# Fitting a nanobody to a Leeia GAF domain

The target is a GAF domain-containing protein from Leeia, and the surface our nanobody covers is a patch of strands, loops and helices where charged side chains mingle with nonpolar ones. All structures and binding effects described here are computed, and none has been measured.

Target: MSKELVFNALGQLLQDQVGFRLFTITRVVPGTQEVERIYTTDPATYPVTGRKPILPDAWTEQVLIQRQPFLARQAADFKPYFPDHDKLVQMGLGCVINYPVSNEQGELLGTINLLDAPGQYQDDTVARCAALQSEVRQAFAHFNTAHP

Starting nanobody: QVQLVESGGGLVQAGGSLRLSCAASGRTRSISFIGWFRQAPGKEREIVGAIDTYTDKTYYADSVRGRVTISRDYAQNTVYLQMNSLKPEDTAVYYCAADSPIPGFSVLSPGSYDYWGQGTQVTVSS

The two are predicted to dock like this:
């Protein structure tokens, strides 16, 4: 199954059970301290990218090191961490979930990233993402098998 | 794809001024930031400054603060680097670069930028 089909199916599931106006997937490049966007629902604005270094800050510590989801309920919550926060606001986006994904051995695979209009995400929204972890892991597993 | 082409480099005397241009073409809506970087012989590539393409907010490295200005020409999709009070230590190849950020990652690092021009030489004589 191509990466497009696998991640499109995951995106439909997340749309139905969580909701989003923008969905992207970031993976940790195996054996490195680098990440890359490997999937996007808006390729004209947020295309898949090449590798970017993981630089220490409070967001990378929380999400990538501590494996704790990041929830922004409004733009003020993500402004300190997202260099493109003004672009996001101009697109009508005002809330974010960055949800870390680990394999069964506890190794970080990447994040799924959901964005929506202000006020659309709450603590129960994060719980809905957590309930879909098996499906998310399966999608990453299919991708990683095809792209070792 | 995004293509970036620098121009405007050359020889200039210390204390002089020079304006560099970065012409962007291709899928430019994906760009959130355009940055200017420089690399002197034997040194690492370093940030000079950057501009947020949505707000025109600018950022400058401390080493050049007060001496450079970044601006845009929207009609020609071009970003300029105006450099004043040039010093011999400003001698370098100057690059423009474009970035589509991932959350939590700095736009002031060369490693964060996805697309690069070929560079233009600036030489400041003493």
């Amino acid at each position: 199954m191509s990466k497009e089909l696998v991640f499109n199916a995951l995106g439909q599931l997340l749309q139905d059970q969580v909701g989003f106006r923008l969905f992207t997937i970031t993976r940790v490049v195996p054996g490195t301290q680098e990440v890359e966007r490997i999937y996007t629902t808006d390729p004209a604005t947020y295309p898949v990218t090449g590798r970017k270094p993981i630089l220490p800050d409070a967001w990378t510590e929380q999400v990538l090191i501590q494996r704790q989801p990041f929830l922004a309920r409004q733009a003020a919550d993500f402004k300190p961490y997202f260099p493109d926060h003004d672009k996001l606001v101009q697109m009508g986006l005002g809330c974010v979930i960055n949800y870390p994904v680990s394999n069964e051995q506890g190794e970080l695979l990447g994040t799924i990233n959901l964005l929506d209009a202000p006020g659309q995400y709450q603590d129960d929204t994060v719980a809905r993402c957590a309930a879909l972890q098996s499906e998310v892991r399966q999608a990453f597993a299919h991708f990683n098998t095809a792209h070792p | 794809q995004v293509q970036l082409v620098e121009s405007g480099g050359g020889l200039v005397q210390a204390g002089g001024s020079l304006r560099l241009s970065c012409a962007a073409s291709g899928r430019t809506r994906s760009i959130s930031f355009i940055g200017w970087f420089r690399q002197a012989p034997g040194k690492e590539r370093e940030i000079v400054g950057a501009i947020d393409t949505y707000t025109d907010k600018t950022y400058y490295a401390d080493s050049v603060r007060g001496r450079v200005t970044i601006s845009r020409d929207y009609a020609q999709n071009t970003v300029y680097l105006q450099m004043n009070s040039l010093k011999p230590e400003d001698t370098a190849v100057y690059y423009c670069a474009a970035d589509s950020p991932i959350p939590g990652f700095s736009v002031l690092s060369p490693g964060s930028y996805d697309y690069w021009g070929q560079g233009t030489q600036v030489t400041v004589s003493s």

Residues are numbered sequentially along each chain, not by an antibody scheme. Mutations fall in the nanobody's binding loops, CDR1 to CDR3. Each mutant is built on and compared with the baseline, the best design so far.

## 1. R29T/I31E

Problem: In CDR1, Arg29 hydrogen-bonds to target Thr45, while Ile31 grazes target Lys87. What does R29T/I31E do?

Solution: The mutant is a far poorer predicted binder, with no reliable placement on the target. Losing arginine's reach may matter, but the two mutations cannot be judged separately.

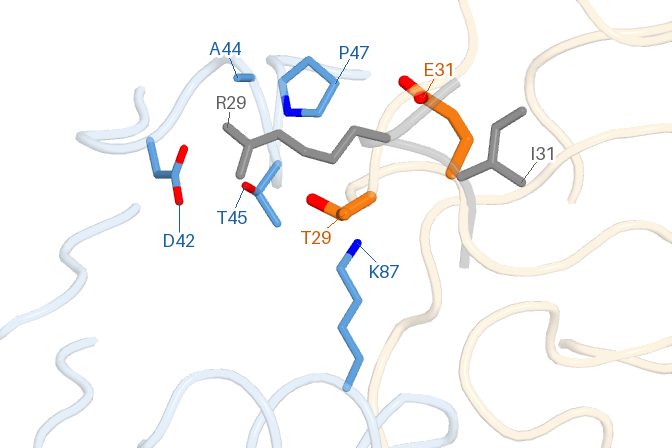
R29T/I31E laid onto the baseline pose, with old side chains gray, new ones orange and target residues, including Thr45 and Lys87, blue. Each close-up shows one of several predicted models, with close polar atoms joined by dashes; the text counts only contacts that most of the models share.

## 2. S30D/P101R

Problem: CDR1's Ser30 rests on target Pro47. CDR3's Pro101 lies against target Pro83 and Asp84, its backbone hydrogen-bonding to target Arg37. How does S30D/P101R fare?

Solution: The modelled interface deteriorates sharply, leaving the binding geometry uncertain. Either new charge could disturb close packing.

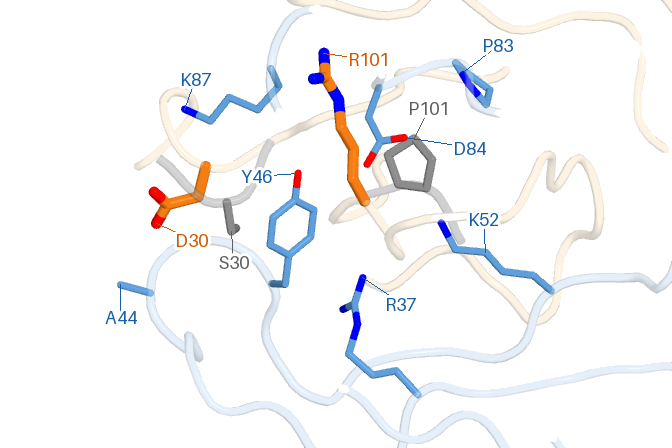
S30D/P101R with target Arg37, Pro83 and Asp84.

## 3. D114G

Problem: CDR3's Asp114 touches target Thr49 and forms a salt bridge with target Lys52. What follows from D114G?

Solution: This single change gives a much poorer predicted binder with no dependable pose. The deleted carboxylate probably helps anchor CDR3.

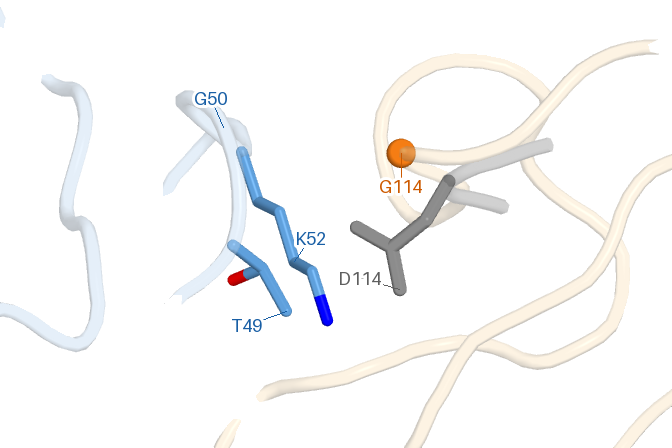
D114G with target Thr49, Gly50 and Lys52.

## 4. V107I

Problem: CDR3's Val107 has no consistent target partner. Does the extra carbon of V107I matter?

Solution: The modelled interface is about as good as before, so the baseline stays. Ile107 reaches target Pro83, apparently to little benefit.

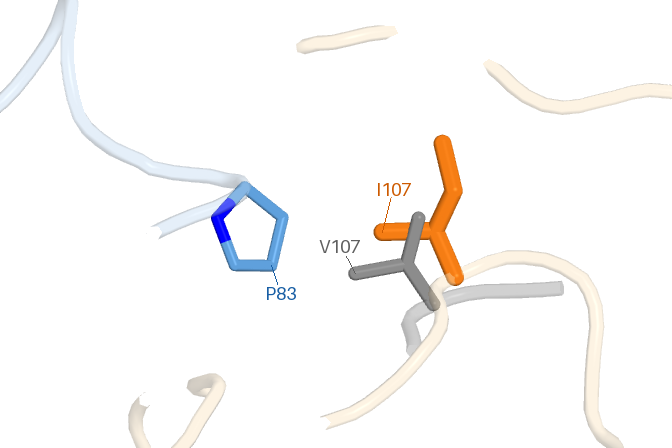
V107I with target Pro83.

## 5. R29G/S30P

Problem: CDR1's Arg29 and Ser30 contact target Thr45 and Pro47, respectively. What happens with R29G/S30P?

Solution: A far poorer predicted binder results, and its position is unresolved. Flexible glycine beside rigid proline may reshape the loop.

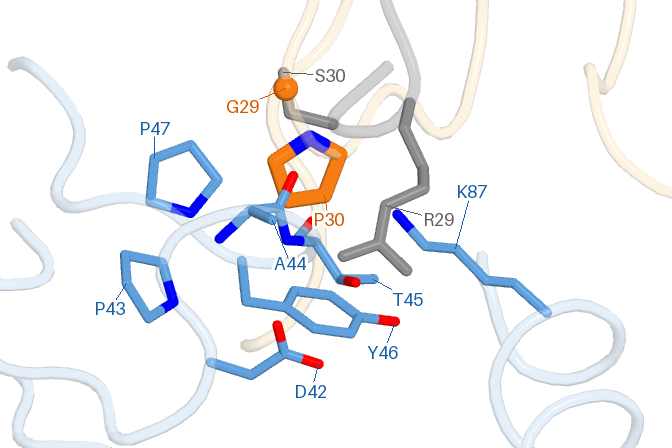
R29G/S30P laid onto the baseline pose, with target Thr45 and Pro47.

## 6. T55D/G104R

Problem: CDR2's Thr55 leans on target Asp86, and CDR3's Gly104 shares a backbone hydrogen bond with target Tyr81. What about T55D/G104R?

Solution: The modelled interface deteriorates greatly, and no convincing arrangement emerges. Aspartate might repel target Asp86, or arginine might crowd CDR3.

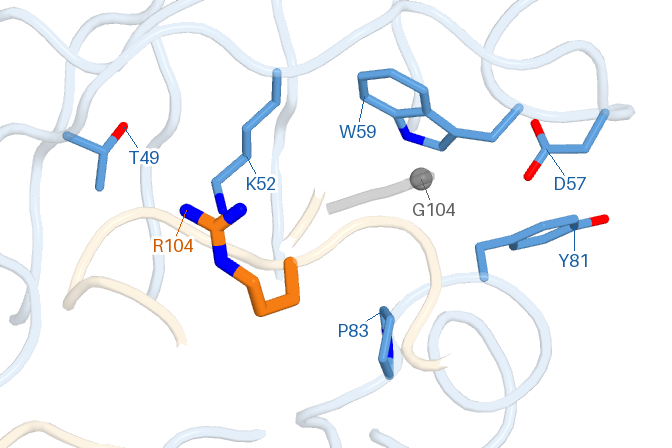
G104R laid onto the baseline pose, with target Trp59, Tyr81 and Pro83.

## 7. F105S/S106N

Problem: In CDR3, Phe105 covers target Val35, Pro53 and Ile54, while Ser106 brushes target Leu55. What comes of F105S/S106N?

Solution: The mutant is a far better predicted binder and becomes the baseline. Ser105 meets target Lys52, while Asn106 rests on target Leu55 and forms a backbone hydrogen bond with target Pro53. Binder Gly104 switches its backbone bond from target Tyr81 to Leu55, and binder Ser100 gains hydrogen bonds to target Arg37. Together, the mutations seem to let CDR3 settle along the target's backbone.

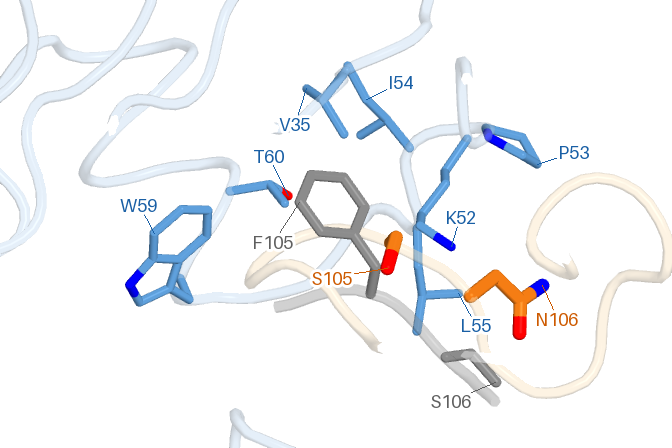
F105S/S106N with target Val35, Lys52, Pro53 and Leu55.

## 8. S30A/D52N

Problem: Binder Ser30 now bonds backbone to backbone with target Ala44 and touches target Pro47. CDR2's Asp52 sits near target Asp86. How does S30A/D52N compare?

Solution: The modelled interface improves, and both mutations carry forward. Ala30 keeps serine's contacts, while Asn52 hydrogen-bonds to the backbone of target Pro83. Relief of repulsion between the aspartates is a plausible reason, though neither mutation is tested alone.

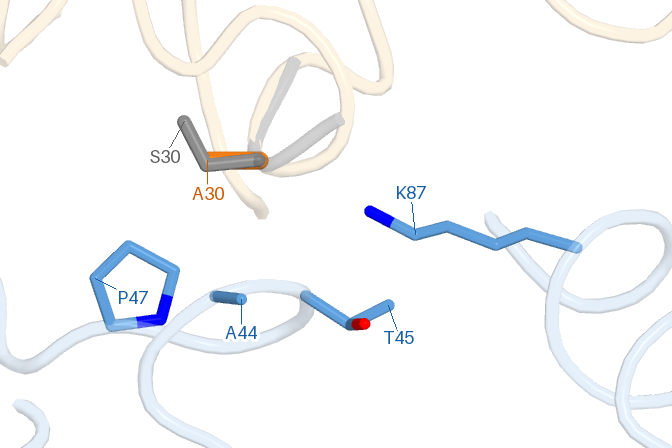
S30A with target Ala44 and Pro47.

## 9. A30Q/I102Q

Problem: Binder Ala30 contacts target Ala44 and Pro47. CDR3's Ile102 nestles among target Thr26, Val35, Glu36, Arg37, Thr49 and Lys52. What does A30Q/I102Q change?

Solution: It makes a much poorer predicted binder. Gln30 bonds to the backbone of target Pro43 instead of Ala44. Gln102 hydrogen-bonds to target Arg37's backbone but packs only against that residue and target Val35, suggesting that an amide fills this site poorly.

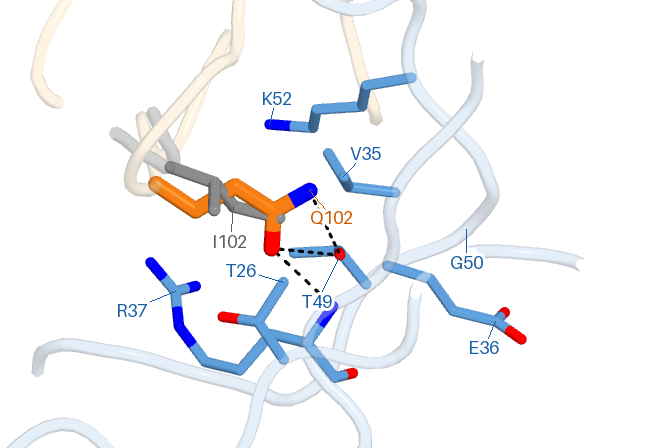
I102Q with target Thr26, Val35 and Arg37.

## 10. I102D

Problem: Binder Ile102's neighbours include the positively charged target Arg37 and Lys52. What if I102D puts an acid there?

Solution: The modelled interface deteriorates severely. Asp102 forms a salt bridge with target Arg37, but isoleucine's packing disappears. The charge pair probably cannot repay the lost nonpolar contact and the cost of stripping water from aspartate.

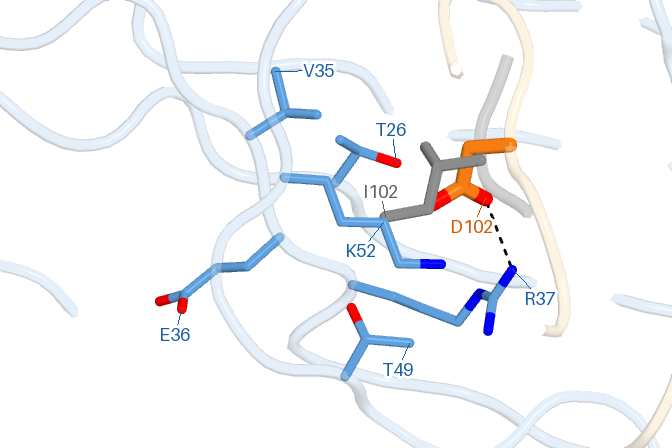
I102D with target Val35, Arg37 and Lys52.

## 11. G111E/D114Y

Problem: CDR3's Gly111 skims target Arg51, Lys52 and Pro53. Binder Asp114 touches target Thr49 and bonds to target Gly50 and Lys52. Where does G111E/D114Y lead?

Solution: This mutant is a far poorer predicted binder. Glu111 reaches target Pro53, but Tyr114 only grazes target Gly50. As with D114G, the missing salt bridge is a likely contributor.

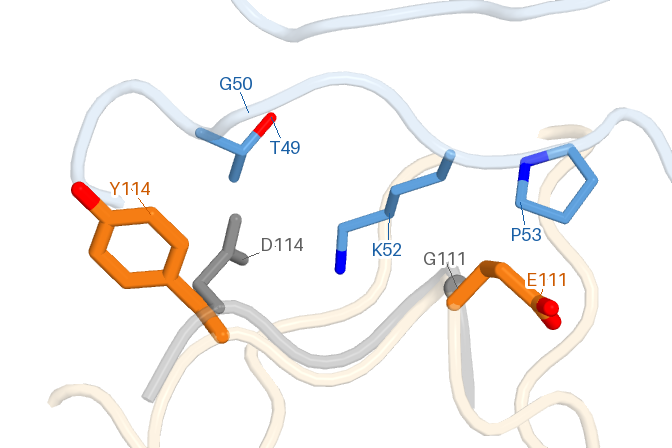
G111E/D114Y with target Gly50, Lys52 and Pro53.

## 12. P103G

Problem: CDR3's Pro103 sits against target Trp59 and Phe82. What is the effect of P103G?

Solution: A large deterioration of the modelled interface follows. Glycine scarcely reaches those rings, and binder Asn106 loses its backbone bond to target Pro53. Proline likely supplies both packing and stiffness.

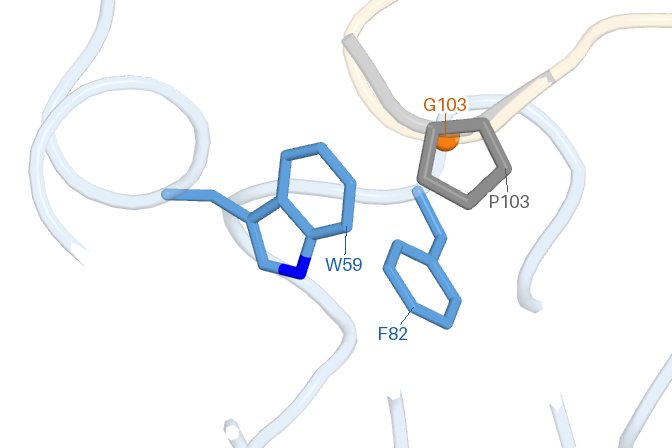
P103G with target Trp59 and Phe82.

## 13. S112W

Problem: CDR3's Ser112 touches target Lys52 and hydrogen-bonds to it through the backbone. How does S112W play out?

Solution: The result is a much poorer predicted binder. Trp112 keeps that bond and lies on target Pro53 and Leu55, but binder Ser105 loses contact with target Lys52, and binder Asn106 its bond to target Pro53. The bulky ring may displace them.

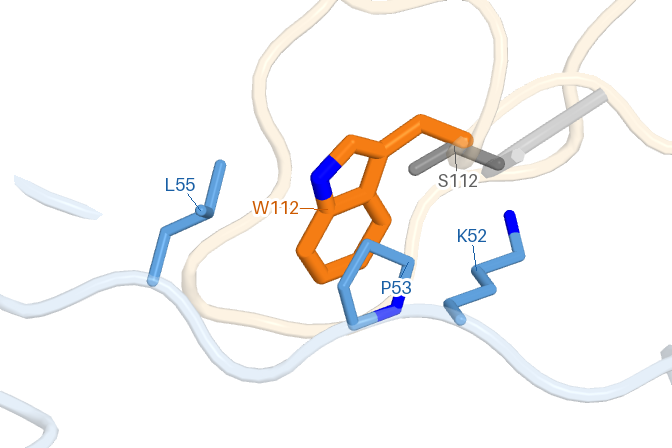
S112W with target Lys52, Pro53 and Leu55.

## 14. Y54I/I102A

Problem: CDR2's Tyr54 rests on target Lys87 and Gln90, and binder Ile102 occupies the site around target Val35. What does Y54I/I102A bring?

Solution: The modelled interface deteriorates steeply. Ile54 touches target Asp86 and Lys87, while Ala102 has no lasting contact. Alanine is probably too short, although Y54I may also contribute.

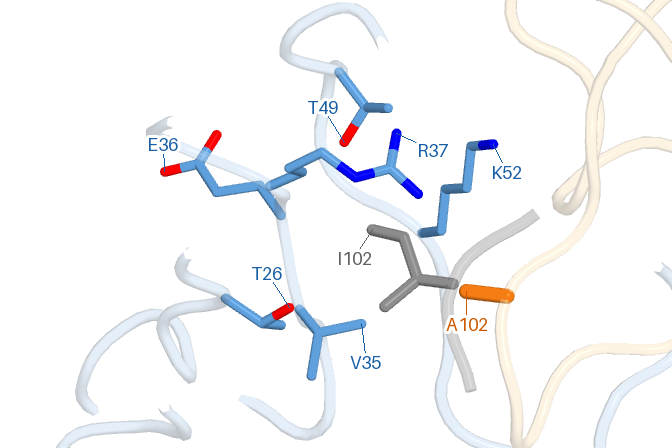
I102A with target Thr26, Val35 and Arg37.

## 15. V107I

Problem: In the current baseline, binder Val107 touches target Pro83. How does V107I do in this setting?

Solution: Predicted binding is essentially unchanged, and valine stays. Ile107 meets the same proline, which seems to accept either side chain. Binder Arg27 and Asn52 lose hydrogen bonds without evident cost.

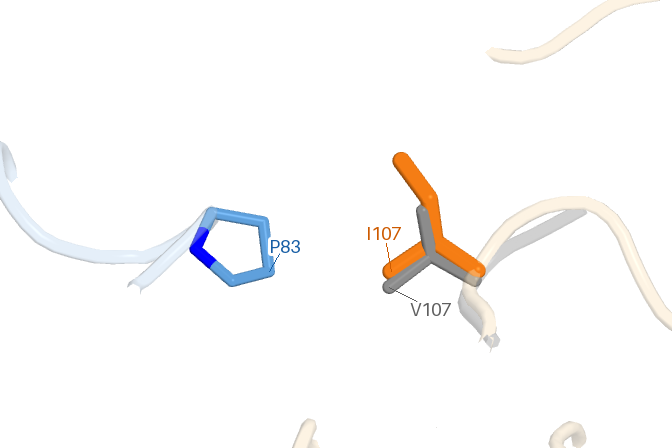
V107I beside target Pro83.

## 16. T55G

Problem: Binder Thr55 lies against target Asp86. What happens when T55G removes its side chain?

Solution: The mutant is a better predicted binder and becomes the baseline. Gly55 hardly contacts target Asp86, but binder Asn52 now packs against that aspartate and hydrogen-bonds to it. Binder Ile31 gains a backbone bond to target Lys87, while contacts with target Pro43 and Thr49 are lost at binder Arg27 and Asp114. Glycine may give CDR2 room to settle closer.

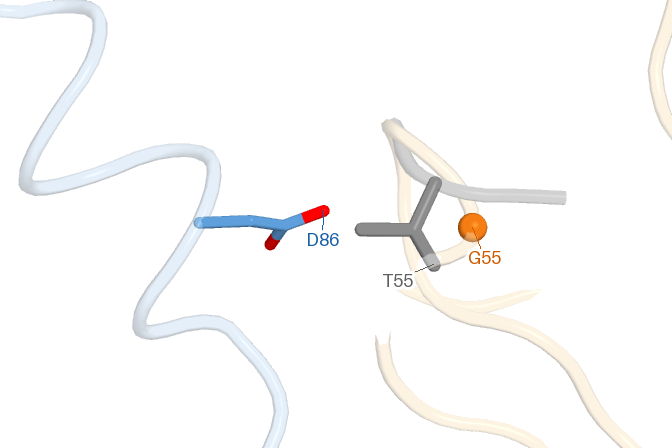
T55G with target Asp86.

## What this target wants

The best design carries S30A/D52N/T55G/F105S/S106N. It is a far better predicted binder than the start, with a confidently modelled interface.

Final nanobody: QVQLVESGGGLVQAGGSLRLSCAASGRTRAISFIGWFRQAPGKEREIVGAINTYGDKTYYADSVRGRVTISRDYAQNTVYLQMNSLKPEDTAVYYCAADSPIPGSNVLSPGSYDYWGQGTQVTVSS

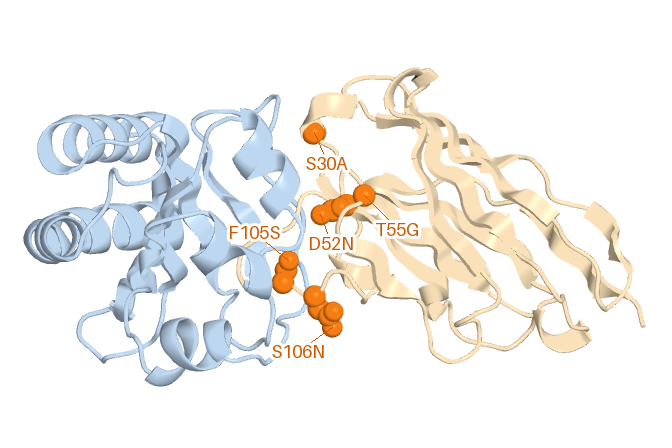
The final complex, with the target pale blue, the binder pale orange and mutated side chains as orange spheres.

The predictions favor an interface carried by CDR3. On the binder, they call for a branched nonpolar side chain at 102 against the target's strands, proline at 103 against target Trp59 and Phe82, and an acid at 114 paired with target Lys52. Binder Ser105 and Asn106, tested only together, accompany backbone pairing with target Pro53 and Leu55. Binder position 107 accepts valine or isoleucine.

Facing target Asp86, the favored CDR2 has glycine at 55 and neutral asparagine at 52, the latter introduced alongside Ala30 in CDR1.

The models advise against making binder position 102 small or polar, replacing Pro103 with glycine, removing the acid at 114 or putting tryptophan at 112. Paired mutations that replace binder Arg29 or add acids to CDR1 also fare badly, though individual blame is uncertain. Above all, they disfavor a new contact that costs CDR3 its existing packing or backbone bonds.